# Reshaping a nanobody against a NADAR domain protein

The target was a NADAR domain-containing protein from Chamaesiphon. Its binding site spanned helices and neighbouring loops, mixing hydrophobic side chains with charged ones.

Target sequence: MRIYFYKVNAPYGCFSNFSPHSIQMPPKTANESVSKHWATVEHYYQAHKFCGTKFEYLMTQIQAAPTPEQAAQIGRSCQECYHPDWNLRKCEIMYRAIWQKFSSHLDIQQVLLATLDAEIIEDSPVDYFWGCGTDRTGQNHLGQILMRVRADLQARNAERTVMPDG

Starting nanobody: QVQLQESGGGLVQAGGSLRLSCAKSGRTYRNDPWGWFRQAPGKEREFVAAINDNLGYPNYADSVKGRFTILRDKGMNTAYLQMNSLEPEDTAVYYCAALLVLRGRNPSKTFWGQGTQVTVSS

Backbone model:
């Protein structure tokens, strides 16, 4: 069984990085002890392109962006400004954000868990890395991360379940 | 401390193939992202390929997609870069890189190997 998602207002829209499900994330450095608020996964993902570079002022602008669309615009505005290792880092950054989103918002956690073992696919018409692209031949890394978070949540929840002797 | 050692570089004719290896030792986490970068003379180091076992799928630079394959032997702590259809433009020092991901305090740190030379003659 396959589940396609894309737009926030459509079925499974809560799987979109643009969904309005805020996350509290650990500090990015050992010198920071306070968790930081991010309005969406998209804000977090886009900001971390610049973490550890001289362009960290863009992280602040992205975090303050009023919409995920504006966060994405800023995040795409200077590819030459990205951390040189960004392509090694980006999937791990995305996984951390999506884990926090689905572990802290119980309503959408249940939506994700209810998909059981279905294949989850971001039906993006343009993104061949994160989604399936126009012809649905893309790599679907976002769907893969969602399925991995689903599996990790299933494992965590099984360990927490205690049934009384009856 | 992560330690990375590359091997398998050398001289090859255009159209040929090489397989690079990277051995990882020291303190590691099984799911850390792992990959390859390269640096040609007079150019900046550029991304080639990466794999993250948590996600299961490799990621490639456009310039090598379809020609290069990254593989990981989890039992041997070894990653490979299979390079086919080599072109003179692929001539570079190839570096293995691993991202050590530390939960909680979070800085992730990239560790680099010493590099192995690949030379593609026309």
């Amino acid at each position: 069984m396959r589940i396609y998602f894309y737009k926030v207002n459509a079925p499974y829209g809560c799987f979109s990085n643009f969904s309005p499900h805020s996350i509290q994330m650990p500090p990015k450095t050992a010198n920071e002890s306070v968790s930081k608020h991010w309005a969406t996964v998209e804000h977090y993902y886009q900001a971390h392109k610049f973490c550890g570079t001289k362009f960290e002022y863009l992280m602040t602008q992205i975090q303050a962006a009023p919409t995920p669309e504006q966060a994405a615009q800023i995040g795409r505005s200077c590819q030459e400004c990205y951390h040189p290792d960004w392509n090694l880092r980006k999937c791990e950054i995305m996984y951390r954000a999506i884990w926090q989103k689905f572990s802290s918002h119980l309503d959408i956690q249940q939506v994700l868990l209810a998909t059981l073992d279905a294949e989850i696919i971001e039906d993006s018409p343009v993104d061949y890395f994160w989604g399936c692209g126009t012809d649905r031949t893309g790599q679907n890394h976002l769907g893969q991360i969602l399925m991995r978070v689903r599996a990790d949540l299933q494992a965590r929840n099984a360990e927490r379940t205690v049934m009384p002797d009856g | 401390q992560v330690q990375l050692q590359e091997s398998g570089g050398g001289l090859v004719q255009a159209g040929g193939s090489l397989r690079l290896s990277c051995a990882k030792s020291g303190r590691t986490y099984r799911n850390d992202p792992w990959g390859w970068f390269r640096q040609a003379p007079g150019k900046e180091r550029e991304f080639v390929a990466a794999i993250n076992d948590n996600l299961g799928y490799p990621n490639y630079a456009d310039s090598v997609k379809g020609r290069f394959t990254i593989l990981r032997d989890k039992g041997m702590n070894t990653a490979y870069l299979q390079m086919n259809s080599l072109e003179p433009e692929d001539t570079a020092v190839y570096y293995c890189a691993a991202l050590l991901v530390l939960r909680g305090r979070n800085p992730s740190k990239t560790f680099w190997g010493q590099g192995t030379q690949v030379t593609v003659s026309s």

Residues are numbered sequentially along each chain, without an antibody numbering scheme. All structures and effects came from computation rather than experiment.

At the start, the binder's Pro33, Phe37 and Leu99 gathered around target Leu88, while its Phe37, Thr110 and Trp112 met target Asp85. The binder's CDR2 loop reached target Cys91 and the helix bearing Gln144, Ile145 and Arg148, and CDR3 lay along target Arg89, Glu92 and Arg96. Each round made replacements in the parent, meaning the best design up to that point.

## Round 1: S108L

Introduced into the starting design, S108L produced a gain in predicted binding. In CDR3, Ser108 had only grazed target Arg89, whereas leucine rested against Arg89, Glu92, Ile93 and Arg96. Long charged side chains have nonpolar stems, which together with the isoleucine probably offered leucine a suitable surface. Although binder Asn54 lost its hydrogen bond to target Arg148, the variant became the parent.

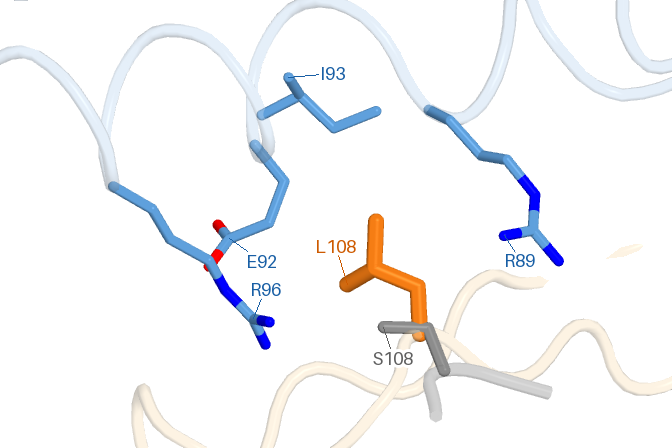
S108L beside target Arg89, Glu92, Ile93 and Arg96, with the old side chain gray, the new one orange and target residues blue. In every panel, a dashed line is a polar contact in that particular model; the text counts only contacts that most of the models share.

## Round 2: P33R and G35K

The P33R, G35K variant was predicted to bind far less strongly than the parent and was dropped. In CDR1, Pro33 had leaned on target Leu88, which Gly35 just brushed. The variant could not be placed reliably, perhaps because long, positive side chains crowded this hydrophobic spot.

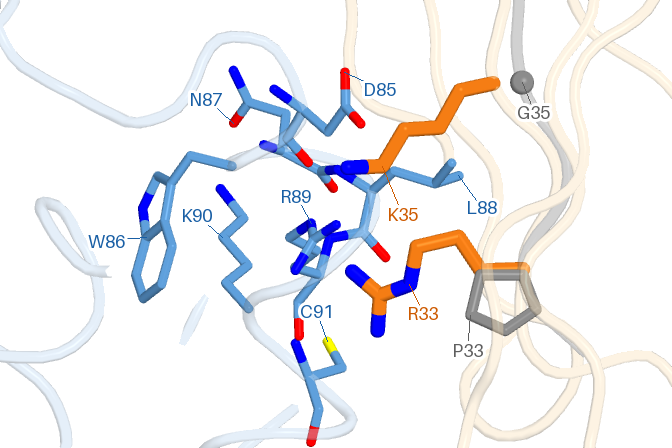
P33R and G35K overlaid on the parent's pose, near target residues Asp85 through Cys91.

## Round 3: P58H and L99D

Owing to P58H and L99D, the modelled complex weakened sharply, so the parent stayed. Binder Pro58 had skimmed target Gln139, and Leu99 in CDR3 had covered target Leu88 and Arg89. No dependable pose emerged. Burying aspartate against leucine may have been costly, but the histidine could also have contributed.

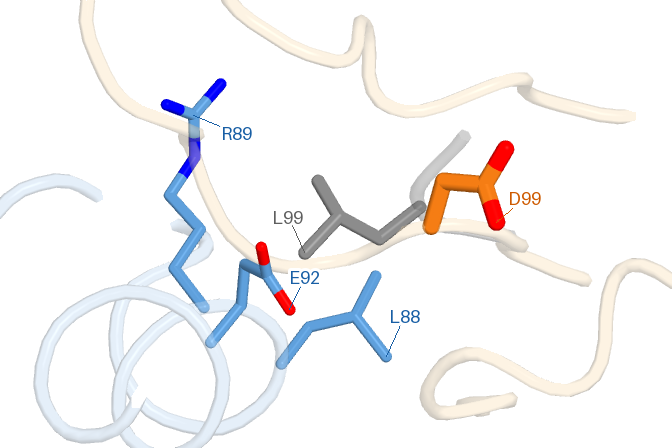
L99D overlaid on the parent's pose, with target Leu88, Arg89 and Glu92.

## Round 4: L55R, L99T and R105H

Together, L55R, L99T and R105H produced a large loss in predicted binding and were discarded. Binder Arg55 touched target Gln144, as leucine had. In CDR3, the smaller Thr99 kept target Leu88 but lost Arg89, and His105 gave up target Pro26 for a faint contact with Arg96. Thinner packing was a plausible cause.

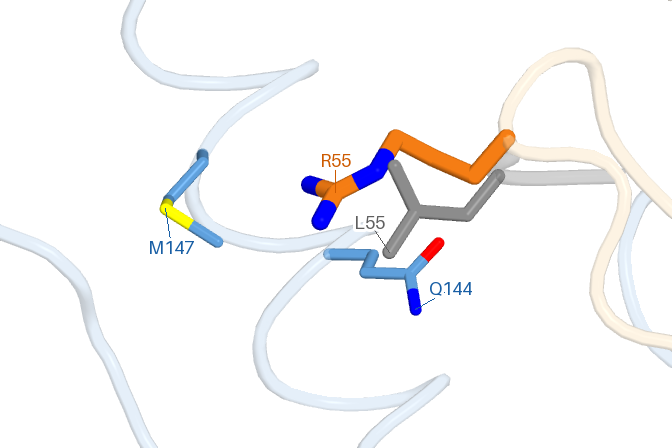
L55R with target Gln144 and Met147.

## Round 5: N54Y and T110D

For the N54Y, T110D variant, computed binding fell far below that of the parent, which was retained. Binder Tyr54 lay against target Tyr95 and Arg148, where asparagine had made little contact. Binder Asp110 gained a salt bridge to target Arg89, but traded threonine's hydrogen bond to target Asp85 for a close approach of negative charges. That repulsion may have outweighed the new contacts.

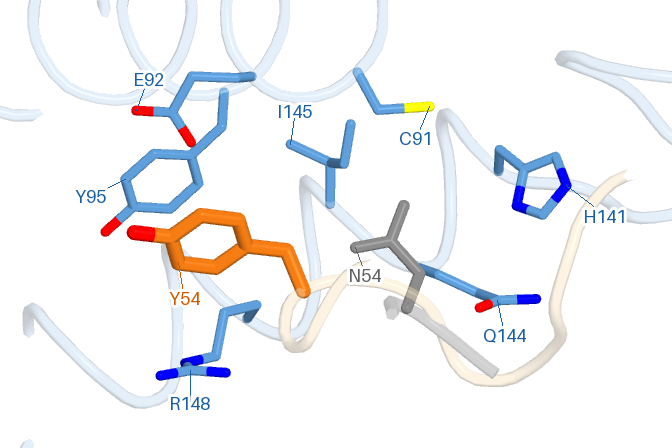
N54Y among target residues including Tyr95, Gln144, Ile145 and Arg148.

## Round 6: P58Y, A98Y and L99W

With P58Y, A98Y and L99W, the predicted complex became much weaker, and none was kept. Binder Pro58 had been peripheral, while Ala98 and Leu99 in CDR3 bordered target Leu88. Aromatic rings might have overfilled that space, although there was no trustworthy pose to confirm it.

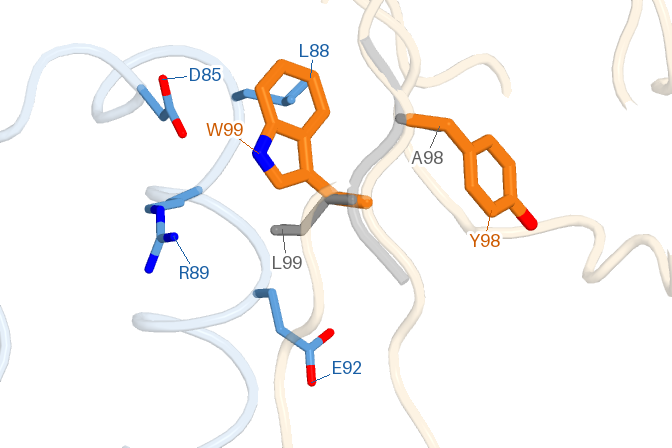
L99W and A98Y superimposed on the parent's pose, with target Asp85, Leu88, Arg89 and Glu92.

## Round 7: K109N

Placed in the parent, K109N produced essentially no change in predicted binding and was not adopted. Lys109 in CDR3 had no lasting target contact, and asparagine merely grazed target Arg89, suggesting that this side chain mattered little.

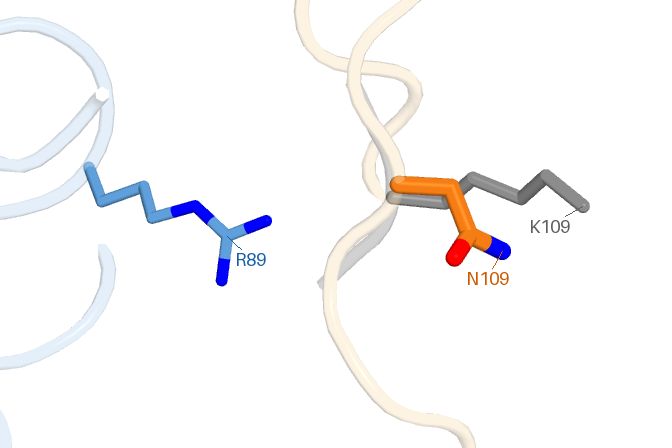
K109N beside target Arg89.

## Round 8: P33Y, N106E and L108Q

The P33Y, N106E, L108Q variant was expected to bind far more weakly than the parent and was set aside. It altered binder Pro33 beside target Leu88, as well as Asn106 and Leu108 in CDR3, both near target Arg96. Without a reliable pose, the contacts could not identify the cause.

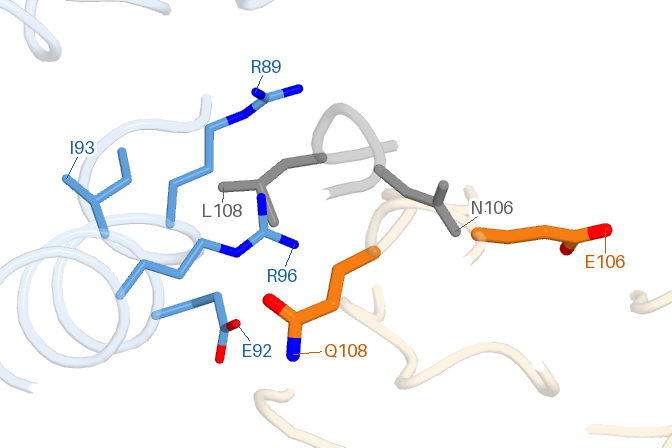
L108Q and N106E overlaid on the parent's pose, with target Arg89, Glu92, Ile93 and Arg96.

## Round 9: Y57I and N106G

Owing to Y57I and N106G, the modelled complex strengthened. In the parent's CDR2, Tyr57 had rested on target Gln139; isoleucine also reached His141 and Gln144. In CDR3, Gly106 made a backbone hydrogen bond to target Arg96, which asparagine had scarcely touched. Snugger packing, a more flexible loop or both may have helped, and the pair was carried forward.

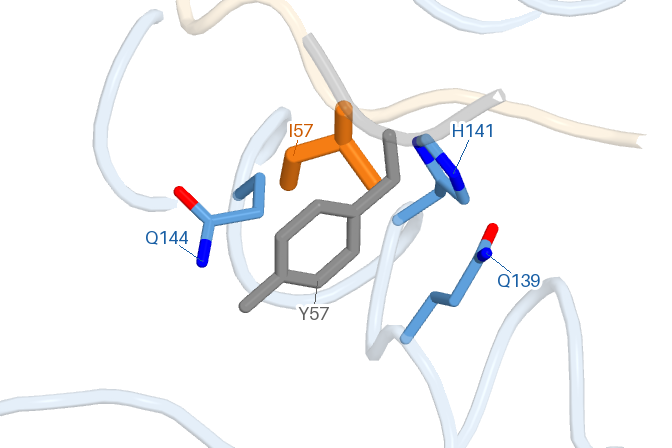
Y57I with target Gln139, His141 and Gln144.

## Round 10: L55I and L108Q

Introduced together, L55I and L108Q produced a gain in predicted binding and formed the next parent. Binder Leu55 had contacted target Gln144, whereas isoleucine settled against Cys91, Tyr95 and Ile145, a seemingly better hydrophobic match. Binder Gln108 exchanged leucine's broad packing for contact with target Lys28, keeping a backbone hydrogen bond to Arg89.

Elsewhere, binder Asn52, Asn54 and Arg105 gained hydrogen bonds to target Glu92, Arg148 and Pro27, respectively, while binder Gly106 lost its bond. Neither replacement could be credited alone.

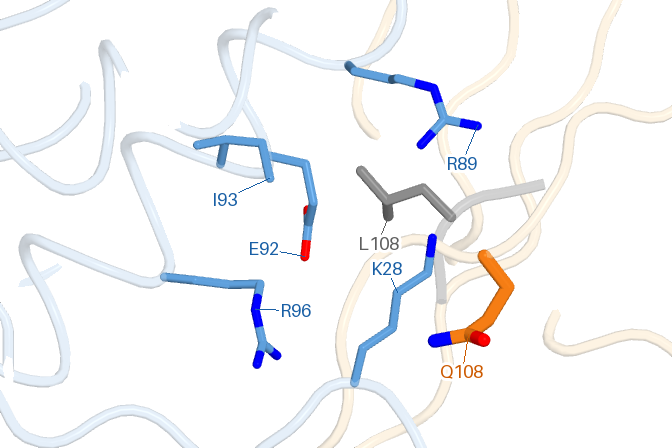
L108Q with target Lys28, Arg89, Glu92, Ile93 and Arg96.

## Round 11: R105Y and P107G

The R105Y, P107G variant was predicted to bind less strongly than the parent and was dropped. Binder Arg105 had hydrogen-bonded to the backbone of target Pro27 and Thr29; tyrosine retained only packing against Thr29 and Ala30. Binder Gly107 lost proline's contact with target Glu92 and Ile93. Either change could have loosened CDR3.

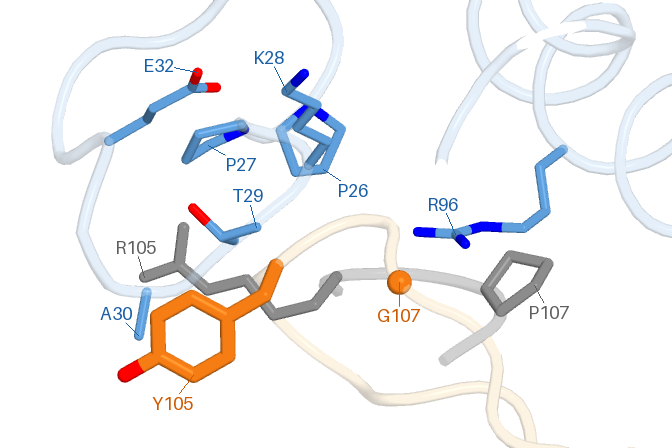
R105Y and P107G with target Pro26 through Ala30, Glu32 and Arg96.

## Round 12: D32Y and Q108L

With D32Y and Q108L, the computed complex weakened, leaving the parent in place. Neither residue at binder position 32 touched the target steadily. Binder Leu108 left target Lys28 and recovered its helix packing, but binder Ile55, Val101 and Arg105 lost interactions with target Tyr95, Glu92 and Pro27, respectively. Those losses may have outweighed the local gain.

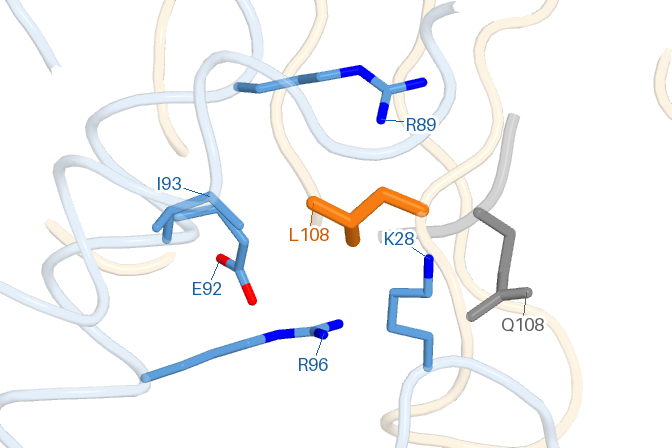
Q108L with target Lys28, Arg89, Glu92, Ile93 and Arg96.

## Round 13: N54S and A97Y

Added to the parent, N54S and A97Y produced a steep loss in predicted binding and were rejected. Binder Asn54 had made a backbone hydrogen bond to target Arg148, and binder Ala97 had lightly touched target Leu88. The variant's placement was uncertain, so crowding by tyrosine remained only a possibility.

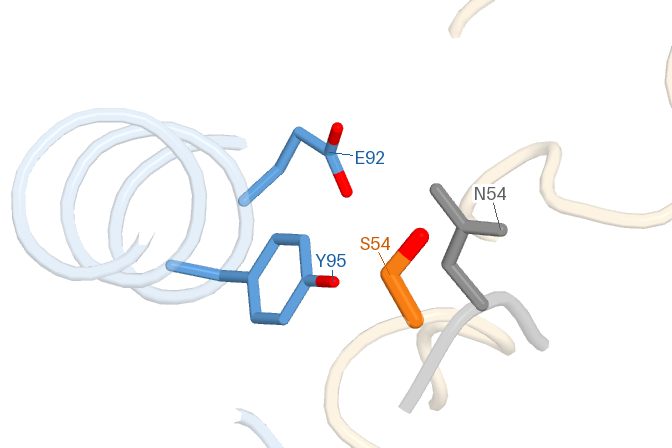
N54S superimposed on the parent's pose, with target Glu92 and Tyr95.

## Round 14: P33W and P107D

For the P33W, P107D variant, expected binding was far weaker, and the parent stood. Binder Pro33 had lain near target Leu88 and Glu92, and binder Pro107 against target Glu92 and Ile93. No convincing pose was found. Tryptophan's bulk or aspartate's charge beside the glutamate could have been responsible.

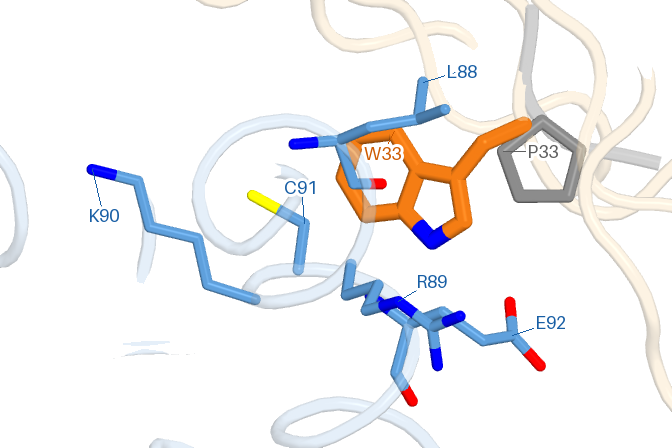
P33W overlaid on the parent's pose, with target Leu88 through Glu92.

## Round 15: G35D and G104N

Owing to G35D and G104N, the modelled complex weakened greatly, and both were discarded. Binder Gly35 had bordered target Leu88, and the backbone of binder Gly104 had bonded to target Arg96. Glycine permits tight spaces and unusual turns, which might explain why this variant had no well-defined pose.

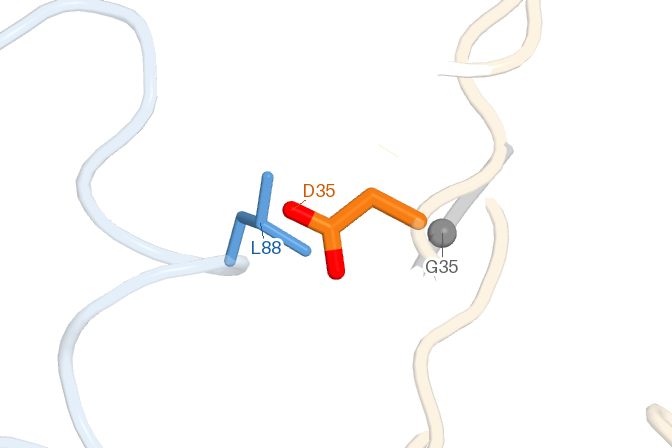
G35D overlaid on the parent's pose, beside target Leu88.

## Round 16: A98L and T110H

Introduced into the parent, A98L and T110H produced a large loss in computed binding and were not kept. Binder Ala98 had brushed target Leu88, and binder Thr110 had hydrogen-bonded to target Asp85. Larger side chains possibly disrupted that fit, though the new pose was too uncertain to tell.

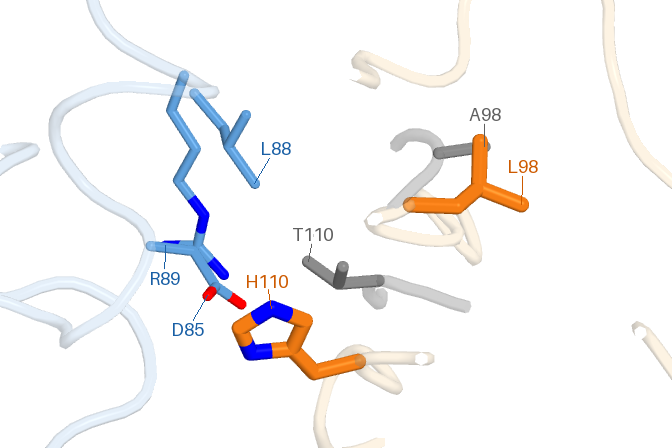
T110H and A98L with target Asp85, Leu88 and Arg89.

## Round 17: P107G

The P107G variant was predicted to bind far less strongly than the parent, which remained. Binder Gly107 lost proline's packing against target Glu92 and Ile93 and only skimmed Lys28. Binder Arg105 also lost its hydrogen bond to target Pro27. In this parent, proline probably supplied both contact and loop shape.

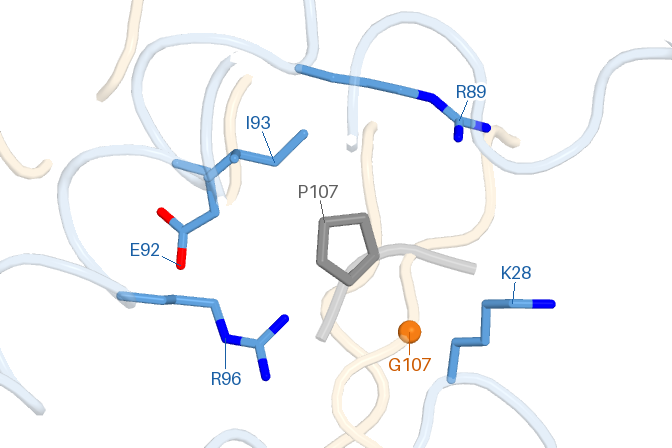
P107G with target Lys28, Arg89, Glu92, Ile93 and Arg96.

## Round 18: P58T, P107G and Q108L

With P58T, P107G and Q108L, the predicted complex strengthened, and all were kept. Binder Thr58, like proline, hardly touched target His141, though its neighbour Ile57 gained contact with target Cys91. Binder Gly107 again gave up proline's packing, while Leu108 shifted from target Lys28 onto Ile93 and Arg96.

Leucine may have covered surface that proline vacated, with glycine letting the loop adjust. That would fit the earlier setbacks with P107G and Q108L apart, but a contribution from P58T could not be excluded.

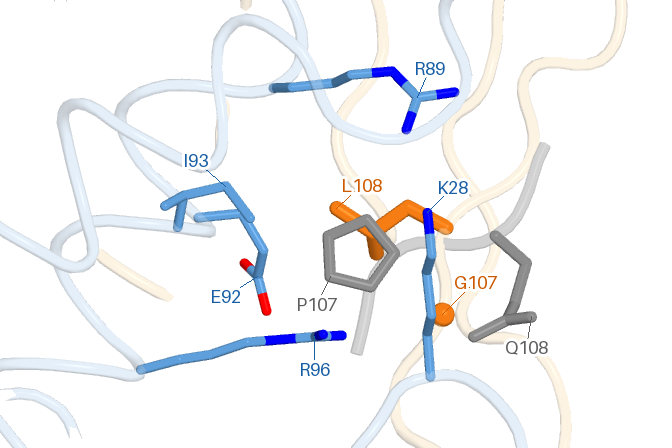
Q108L and P107G with target Lys28, Arg89, Glu92, Ile93 and Arg96.

## The resulting design

The best design came from round 18 and was predicted to bind far better than the start. It carried L55I, Y57I, P58T, N106G, P107G and S108L.

Final sequence: QVQLQESGGGLVQAGGSLRLSCAKSGRTYRNDPWGWFRQAPGKEREFVAAINDNIGITNYADSVKGRFTILRDKGMNTAYLQMNSLEPEDTAVYYCAALLVLRGRGGLKTFWGQGTQVTVSS

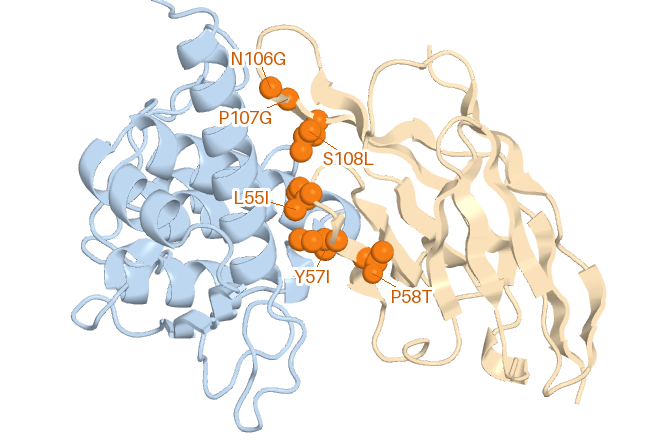
The whole final complex, with the target pale blue, the binder pale orange and side chains that differ from the start as orange spheres.

## What this target wants from a binder

The predictions favored a close hydrophobic fit around target Leu88, supplied by binder Phe37, Ala50 and Leu99. Beside it, they favored binder Trp112 against target Asp85, and the small, neutral Thr110 hydrogen-bonding to target Asp85 and Arg89.

In CDR2, the preferred designs had branched hydrophobic residues, Ile55 and Ile57, over target Cys91 and Ile145. Binder Asn52, Asn54 and Asn59 added hydrogen bonds to target Glu92, Arg148 and Asn87, respectively. In CDR3, glycine at 106 offered its backbone to target Arg96, and either binder Pro107 or Leu108 gave target Ile93 a nonpolar partner, so those positions are best considered together.

The predictions argued against leaving target Ile93 uncovered. They also disfavored variants with bulk or charge added at binder positions 33, 35 and 97 to 99, or with a negative charge facing target Asp85, although these last warnings rest on replacements made in combination.